Designing a minibinder against a pterin pyrophosphokinase

How does a small helical protein grip a surface that mixes modest hydrophobic patches with charged side chains and exposed backbone? That is the problem at this site on 2-amino-4-hydroxy-6-hydroxymethyldihydropteridine pyrophosphokinase from Rhodospirillales, an enzyme of folate synthesis. The site consists of several loops and a short helix, and covering its polar groups costs them their contact with water. All structures and binding effects described here are inferred by computation, and none has been observed in an experiment.

The target sequence is: MIYLAIGSNLPTIEYGGARDNCEAALEQLERVGISVLKRSRWYITAPLPASEQPDYVNGAAACRSDLSPHDLLRACQEIELIMGRARSSDRNAARTIDIDIVDWDGVRISGPELEIPHPRLAERLFVLNPLRDIAPHWRHPVTGISIDDLLAALGDSQEISLYT

The starting binder, 84 residues long, is: MKLSKEEREELAAREAAKRMVRLLKEAKELIEKKLKGGKEYRDIAKVLDQFAKNFKKLPKSERKEFARQFEAFVDGLIERYERQ

Modelled complex:
Amino acid sequence: MIYLAIGSNLPTIEYGGARDNCEAALEQLERVGISVLKRSRWYITAPLPASEQPDYVNGAAACRSDLSPHDLLRACQEIELIMGRARSSDRNAARTIDIDIVDWDGVRISGPELEIPHPRLAERLFVLNPLRDIAPHWRHPVTGISIDDLLAALGDSQEISLYT
Amino acid sequence: MKLSKEEREELAAREAAKRMVRLLKEAKELIEKKLKGGKEYRDIAKVLDQFAKNFKKLPKSERKEFARQFEAFVDGLIERYERQ
């Protein structure tokens, strides 16, 4: 099972608002042969670190693919590019769409361009909350800490709510 | 002369253990100083204990990466409670 994190905090002309961008990203994954088996609820999260950027819409997807880990990374980067990631005009650029590889069952990579599991996933409510929706029994593959324990340790330290 | 793979793993595991002890002490001192008990304190303390327990079970070859992930967790605690 492959776990992807999806985020957006800018509208697009083609797709709409941040939630519409996230939903379009899931459709783009399917179009390139990455099967989306489960999707989380959408969450509204404040930028971290705090900034003038708009709030994010964040979610996660459980996926399957025959791609290698590096080919999956390239596919995710291509979707980000197609969806207009390069359209930022500000110094503290908000992103049209971000697609990150959070974890991949049976895969451990520690390289300069790709790290699996994601090195900072255990400290991010905007990753862990959606991940719990799709994988409630998930444990951190390196530390063995349960997703519920990681969430409890973070508490309400980061501003996050369900998209309603 | 180069160290063998096993010798490098043993050195890395020793350094990881020292790092774990230092980080656990730092994290414990932080939450004792910044929190007045209650649910938040107990939740973090439980997770710190679980990290220590899981580290002791690991083969030496996996300890370096574990300590790195734990350091990221402790860095998050420091940012949350010592920032500002």
């Amino acid at each position: 099972m492959i776990y992807l994190a999806i985020g957006s905090n800018l509208p697009t002309i083609e797709y709409g608002g941040a939630r519409d961008n996230c939903e379009a990203a899931l459709e783009q994954l399917e179009r390139v042969g990455i099967s989306v088996l489960k999707r989380s609820r959408w969450y509204i999260t404040a930028p971290l670190p705090a900034s003038e950027q708009p709030d994010y819409v964040n979610g996660a997807a459980a996926c399957r693919s025959d791609l290698s880990p590096h080919d999956l990374l390239r596919a995710c980067q291509e979707i980000e590019l197609i969806m207009g990631r390069a359209r930022s005009s500000d110094r503290n650029a908000a992103r049209t769409i971000d697609i990150d590889i959070v974890d991949w069952d049976g895969v451990r990579i520690s390289g300069p361009e790709l790290e699996i599991p994601h090195p900072r996933l255990a400290e991010r409510l905007f990753v862990l909350n959606p991940l719990r929706d799709i994988a409630p029994h998930w444990r951190h593959p390196v530390t063995g800490i349960s997703i519920d324990d990681l969430l409890a340790a973070l508490g309400d330290s980061q501003e996050i709510s369900l998209y309603t | 002369m180069k160290l063998s793979k096993e010798e490098r793993e043993e050195l890395a595991a020793r350094e990881a253990a020292k790092r774990m002890v230092r980080l656990l002490k730092e994290a414990k001192e932080l939450i004792e100083k910044k929190l007045k008990g209650g649910k938040e304190y107990r939740d973090i303390a439980k997770v710190l204990d679980q990290f220590a327990k899981n580290f002791k079970k690991l083969p030496k070859s996996e300890r370096k990466e574990f300590a790195r992930q734990f350091e990221a967790f402790v860095d998050g605690l420091i940012e949350r409670y010592e920032r500002q």

The binder presents its second and third helices to the target. Each variant is made from the running best, initially this starting design, and is compared with it.

What does Q50→K do in the binder's second helix? It is expected to leave affinity about the same. Q50 rests against the target's I145, whereas the lysine lies against the target's D149 and forms a salt bridge with it. One contact is traded for another, apparently of similar worth, and the glutamine stays.

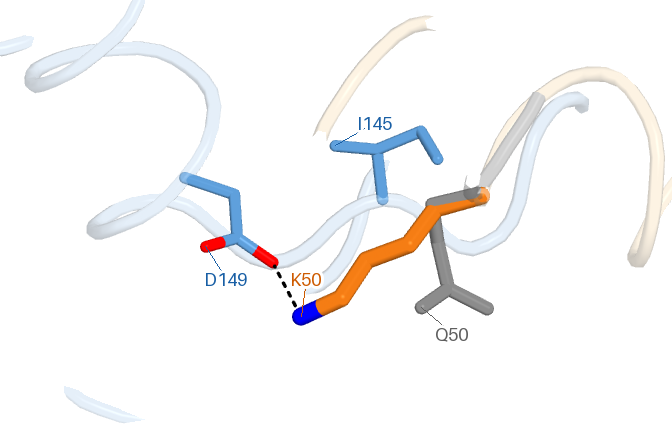
Q50→K beside the target's I145 and D149, with the old side chain in gray, the new one in orange and target residues in blue. The close-ups each come from a single predicted structure, whose polar contacts are dashed; the discussion ignores those that don't recur across predictions.

How does R80→Y, near the end of the third helix, compare? It is expected to reduce affinity greatly. R80 hydrogen bonds to the backbone of the target's A153 and to S157, and packs against L154 and S157. With tyrosine, the binder cannot be placed reliably on the target. A stiff, neutral ring probably cannot replace the reach and multiple hydrogen bond donors of arginine, so R80 is kept.

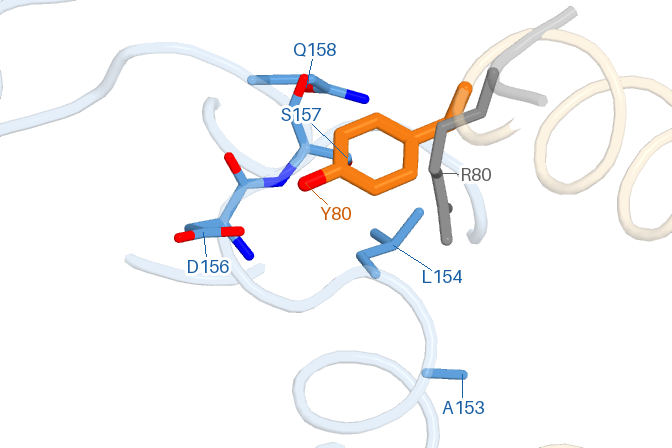
R80→Y, overlaid on the earlier design's pose, with the target's A153, L154 and S157.

What happens when K46→E reverses a charge in the second helix? The variant is far inferior by the score. K46 forms a salt bridge with the target's D149, and the glutamate variant has no dependable binding pose. The likely trouble is that two carboxylates would face each other, turning attraction into repulsion. The lysine remains.

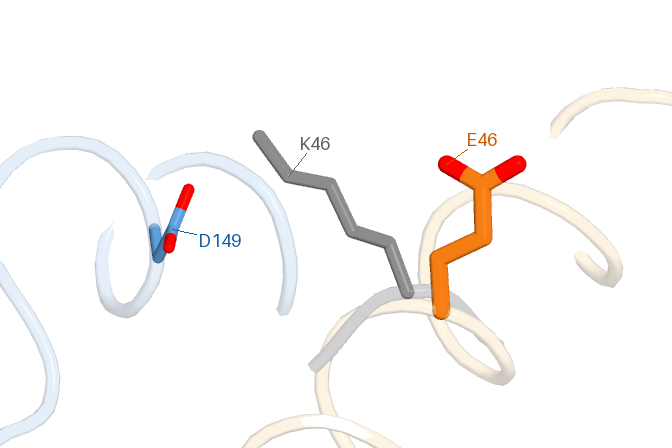
K46→E and the target's D149.

And R68→G, in the third helix? This substitution is expected to hurt. The arginine pairs with the target's E115, and without it the modelled placement becomes uncertain. Glycine has no side chain to make that salt bridge and also tends to destabilize helices, so either effect could contribute. The running best keeps R68.

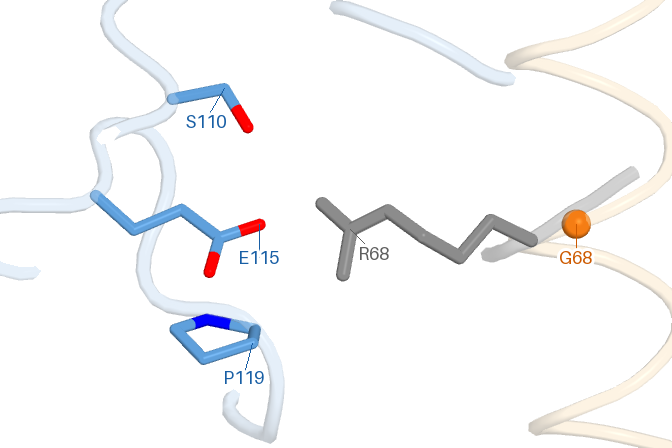
R68→G with the target's S110, E115 and P119.

What comes of changing two third-helix residues together, F66→V + R68→H? The pair is expected to reduce affinity sharply. F66 covers the target's V142 and T143, while R68 supplies the salt bridge to E115, and the variant yields no trustworthy pose. Valine offers much less surface than phenylalanine, and histidine is shorter than arginine and mostly uncharged. The loss cannot be divided between the two substitutions, and neither is kept.

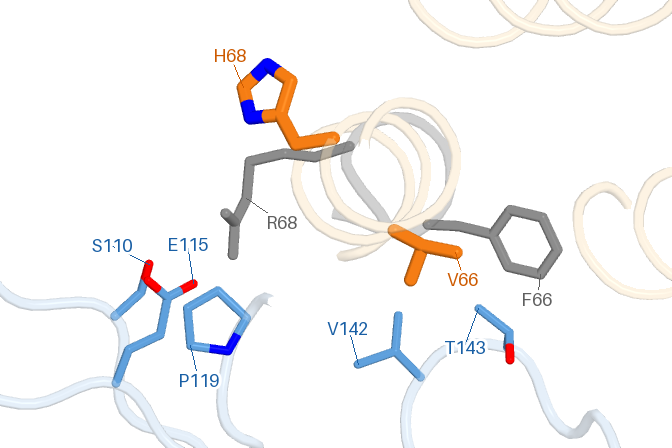
F66→V + R68→H, overlaid on the earlier design's pose, with the target's E115, V142 and T143.

How does the binder fare with E65→W, also in the third helix? It is inferior by the score. E65 packs against the target's V142 but sits near the like charge of E115. Tryptophan removes that apparent conflict, yet leaves the binder without a well-defined position. Perhaps this partly polar spot is ill suited to a large hydrophobic group. The substitution is dropped.

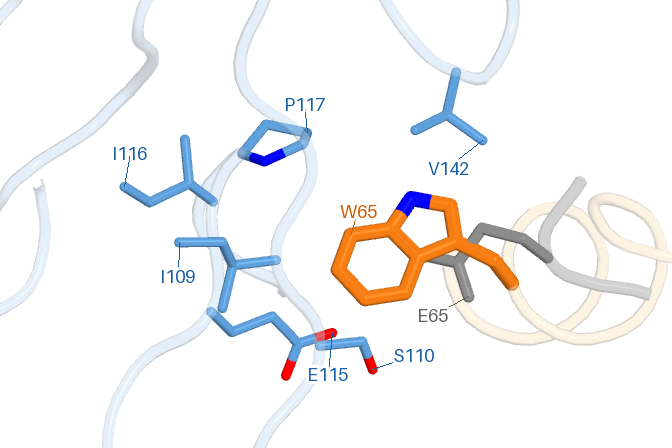
E65→W with the target's S110, E115, P117 and V142.

What about a smaller side chain there, E65→I? This too is expected to hurt. Isoleucine might seem a natural partner for the target's V142, but again no reliable pose emerges. Since two very different hydrophobic residues both fall short, size alone is an unlikely explanation, and the position may prefer a flexible, polar side chain. E65 stays.

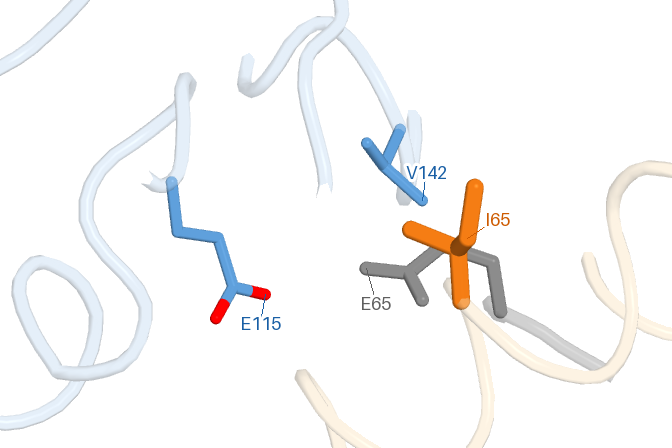
E65→I with the target's E115 and V142.

What is the effect of E40→Q in the second helix? It is expected to enhance affinity. E40 has no lasting contact with the target, and Q40 only grazes the target's L154, G155 and D156. Such light contact explains little, although removing a negative charge near D156 plausibly eases repulsion while preserving the side chain's shape. This variant becomes the running best.

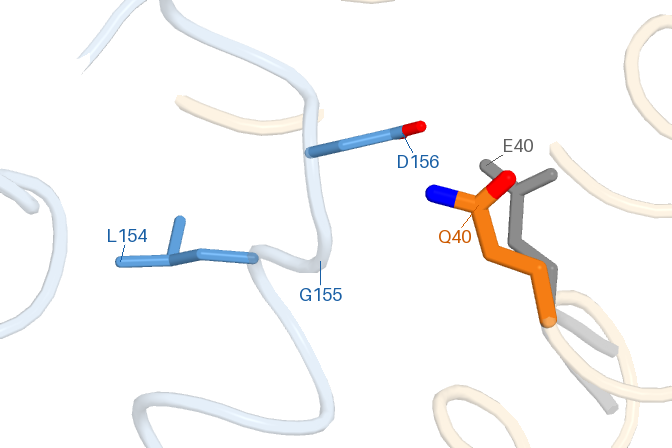
E40→Q with the target's L154, G155 and D156.

One helical turn along, what does I44→N do? It is expected to help. I44 simply packs against the target's A153, while N44 both packs there and hydrogen bonds to that residue's backbone. Meanwhile the binder's R80 loses its own hydrogen bond to A153 and its packing against the target's S157. Carbonyl groups at the end of a helix often lack partners, so position 44 may be well placed to supply one. N44 is carried forward.

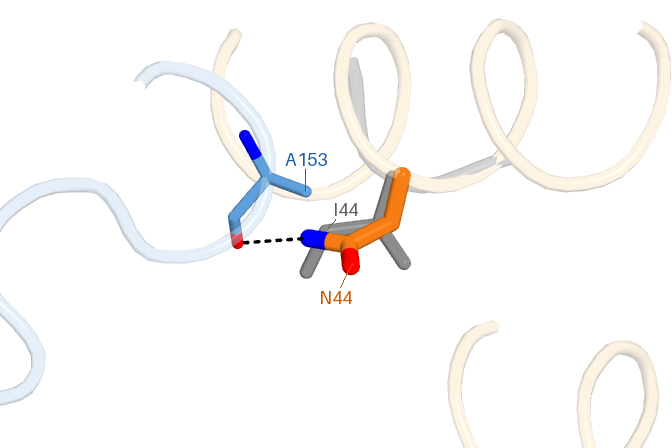
I44→N and the target's A153.

How does one ring compare with another in F51→H, further along the second helix? Histidine is expected to reduce affinity by a wide margin. F51 lies against the target's T143 and I145, and the variant has no convincing docked position. The smaller, polar ring probably covers these residues less well and costs more to withdraw from water. The phenylalanine is retained.

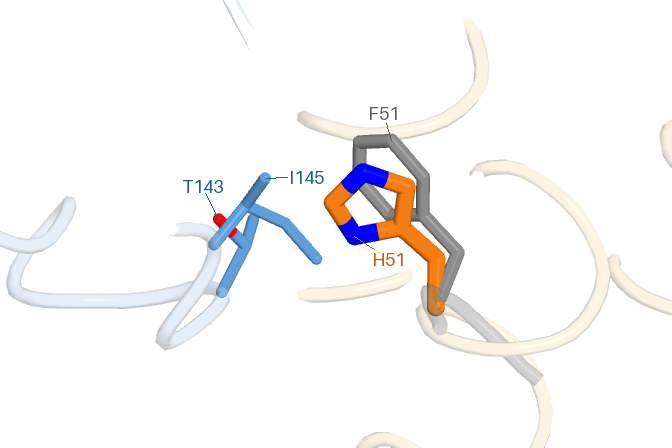
F51→H, overlaid on the earlier design's pose, with the target's T143 and I145.

What follows from D75→E in the third helix? The variant is about level by the score. Neither residue makes a persistent contact with the target, and the charge is conserved, so the interface has little reason to respond. The running best is unchanged.

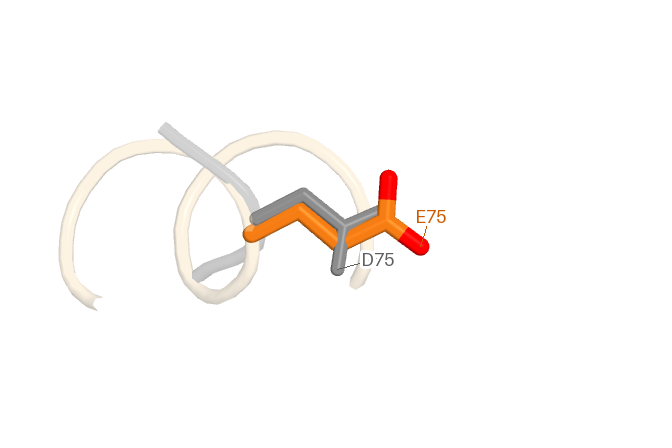
D75→E, with no target residue near enough to be drawn.

What if both helices change at once, with F51→L + F66→V? This combination is expected to hurt badly. L51 still reaches the target's T143 but loses I145, and V66 only brushes the target's V142. Other binder residues adjust: K46 packs against D149, V47 shifts from A153 to I145, and F70 meets V142 as E65 leaves it and moves away from E115. These adjustments apparently do not replace the two broad rings, which suggests that hydrophobicity alone is insufficient. Neither substitution is isolated here, and both are discarded.

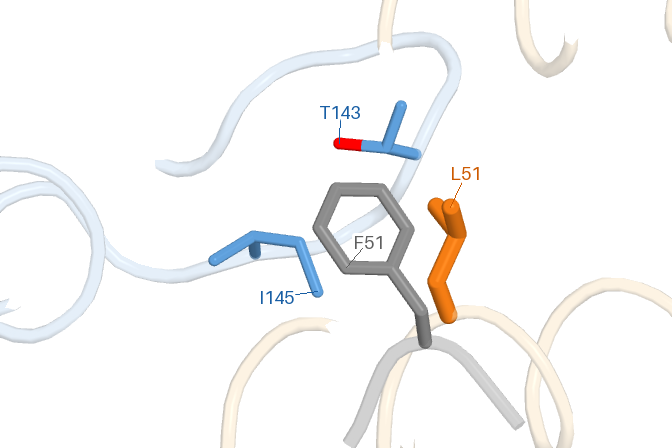
F51→L, one of the two substitutions, with the target's T143 and I145.

Where does F66→H leave the design? Far inferior by the score. H66 keeps the contact with the target's T143 but loses V142. The binder's K46 gains packing against the target's D149, and its E79 is relieved of a like-charge approach to the target's E123, without making up the difference. Together with the valine-containing variants, this suggests that position 66 needs both size and nonpolar character. F66 stays.

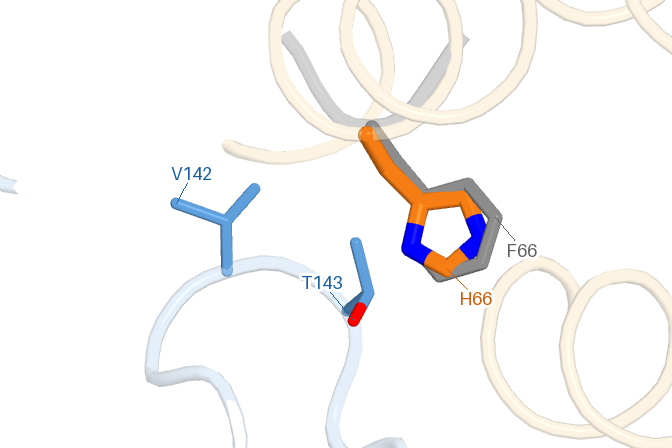
F66→H with the target's V142 and T143.

Back in the second helix, what does N44→T bring? It is expected to enhance affinity. Threonine preserves the hydrogen bond to the backbone of the target's A153, though it packs less against that residue. The binder's Q40 now hydrogen bonds to the backbone of A152, and its F73 gains packing against the target's A122 and L150. A compact polar residue may let the helices settle more favorably, even though R80 loses contact with the target's L154 and K46 loses its salt bridge with D149. That bridge therefore looks dispensable, and repulsion seems the better explanation for the K46→E result. T44 joins the running best.

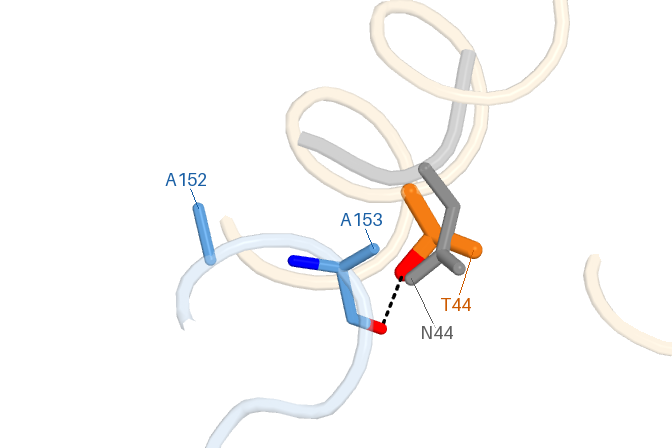
N44→T with the target's A152 and A153.

How do L30→V + Q69→H, in the first and third helices, perform together? The variant is superior by the score. Position 30 has no steady contact with the target before or after, and H69 packs against the target's H140 and V142 just as Q69 does. The differences lie elsewhere. The binder's F51 reaches the target's L150, R68 hydrogen bonds to S110, and E65 exchanges its proximity to E115 for a salt bridge with the target's R108, while the binder's D43 loses contact with A152. A small readjustment of the interface may account for the gain, but neither substitution can be credited alone. Both are carried forward.

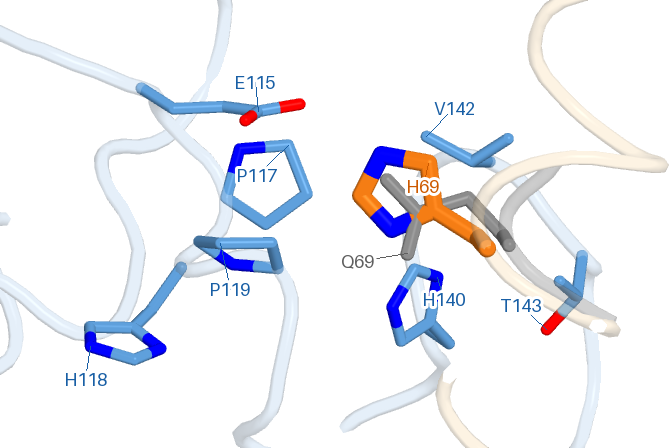
Q69→H, one of the two substitutions, with the target's P119, H140 and V142.

This variant is the best overall. It differs from the start by L30→V + E40→Q + I44→T + Q69→H, is far superior by the score, and has a confidently predicted interface.

Its sequence is: MKLSKEEREELAAREAAKRMVRLLKEAKEVIEKKLKGGKQYRDTAKVLDQFAKNFKKLPKSERKEFARHFEAFVDGLIERYERQ

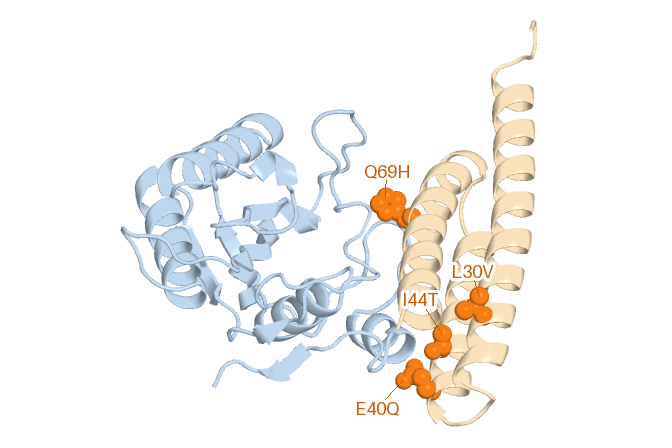
The whole final complex, with the target in pale blue, the binder in pale orange and the side chains that differ from the start as orange spheres.

So what does this target want from a binder? The predictions favor large nonpolar rings at binder positions 51 and 66, covering the target's V142, T143 and I145. They also favor a neutral amide at 40 and a small polar residue at 44, with threonine the best of those tried, to meet the backbone of the target's A152 and A153. In the final model, the binder's V47, H69 and F73 extend the packing, and its N54 and Y81 add backbone hydrogen bonds, though none of these is tested on its own.

Around that center, the predictions favor long, charged side chains. The binder's E65 pairs with the target's R108, R68 with E115, and R80 with E123, its final partner. Binder position 50 accepts glutamine or lysine, and 75 accepts either acid. The choices predicted to be worth avoiding are an acid at 46 facing the target's D149, a hydrophobic residue at 65, glycine at 68, tyrosine at 80, and smaller or more polar replacements for the phenylalanines at 51 and 66.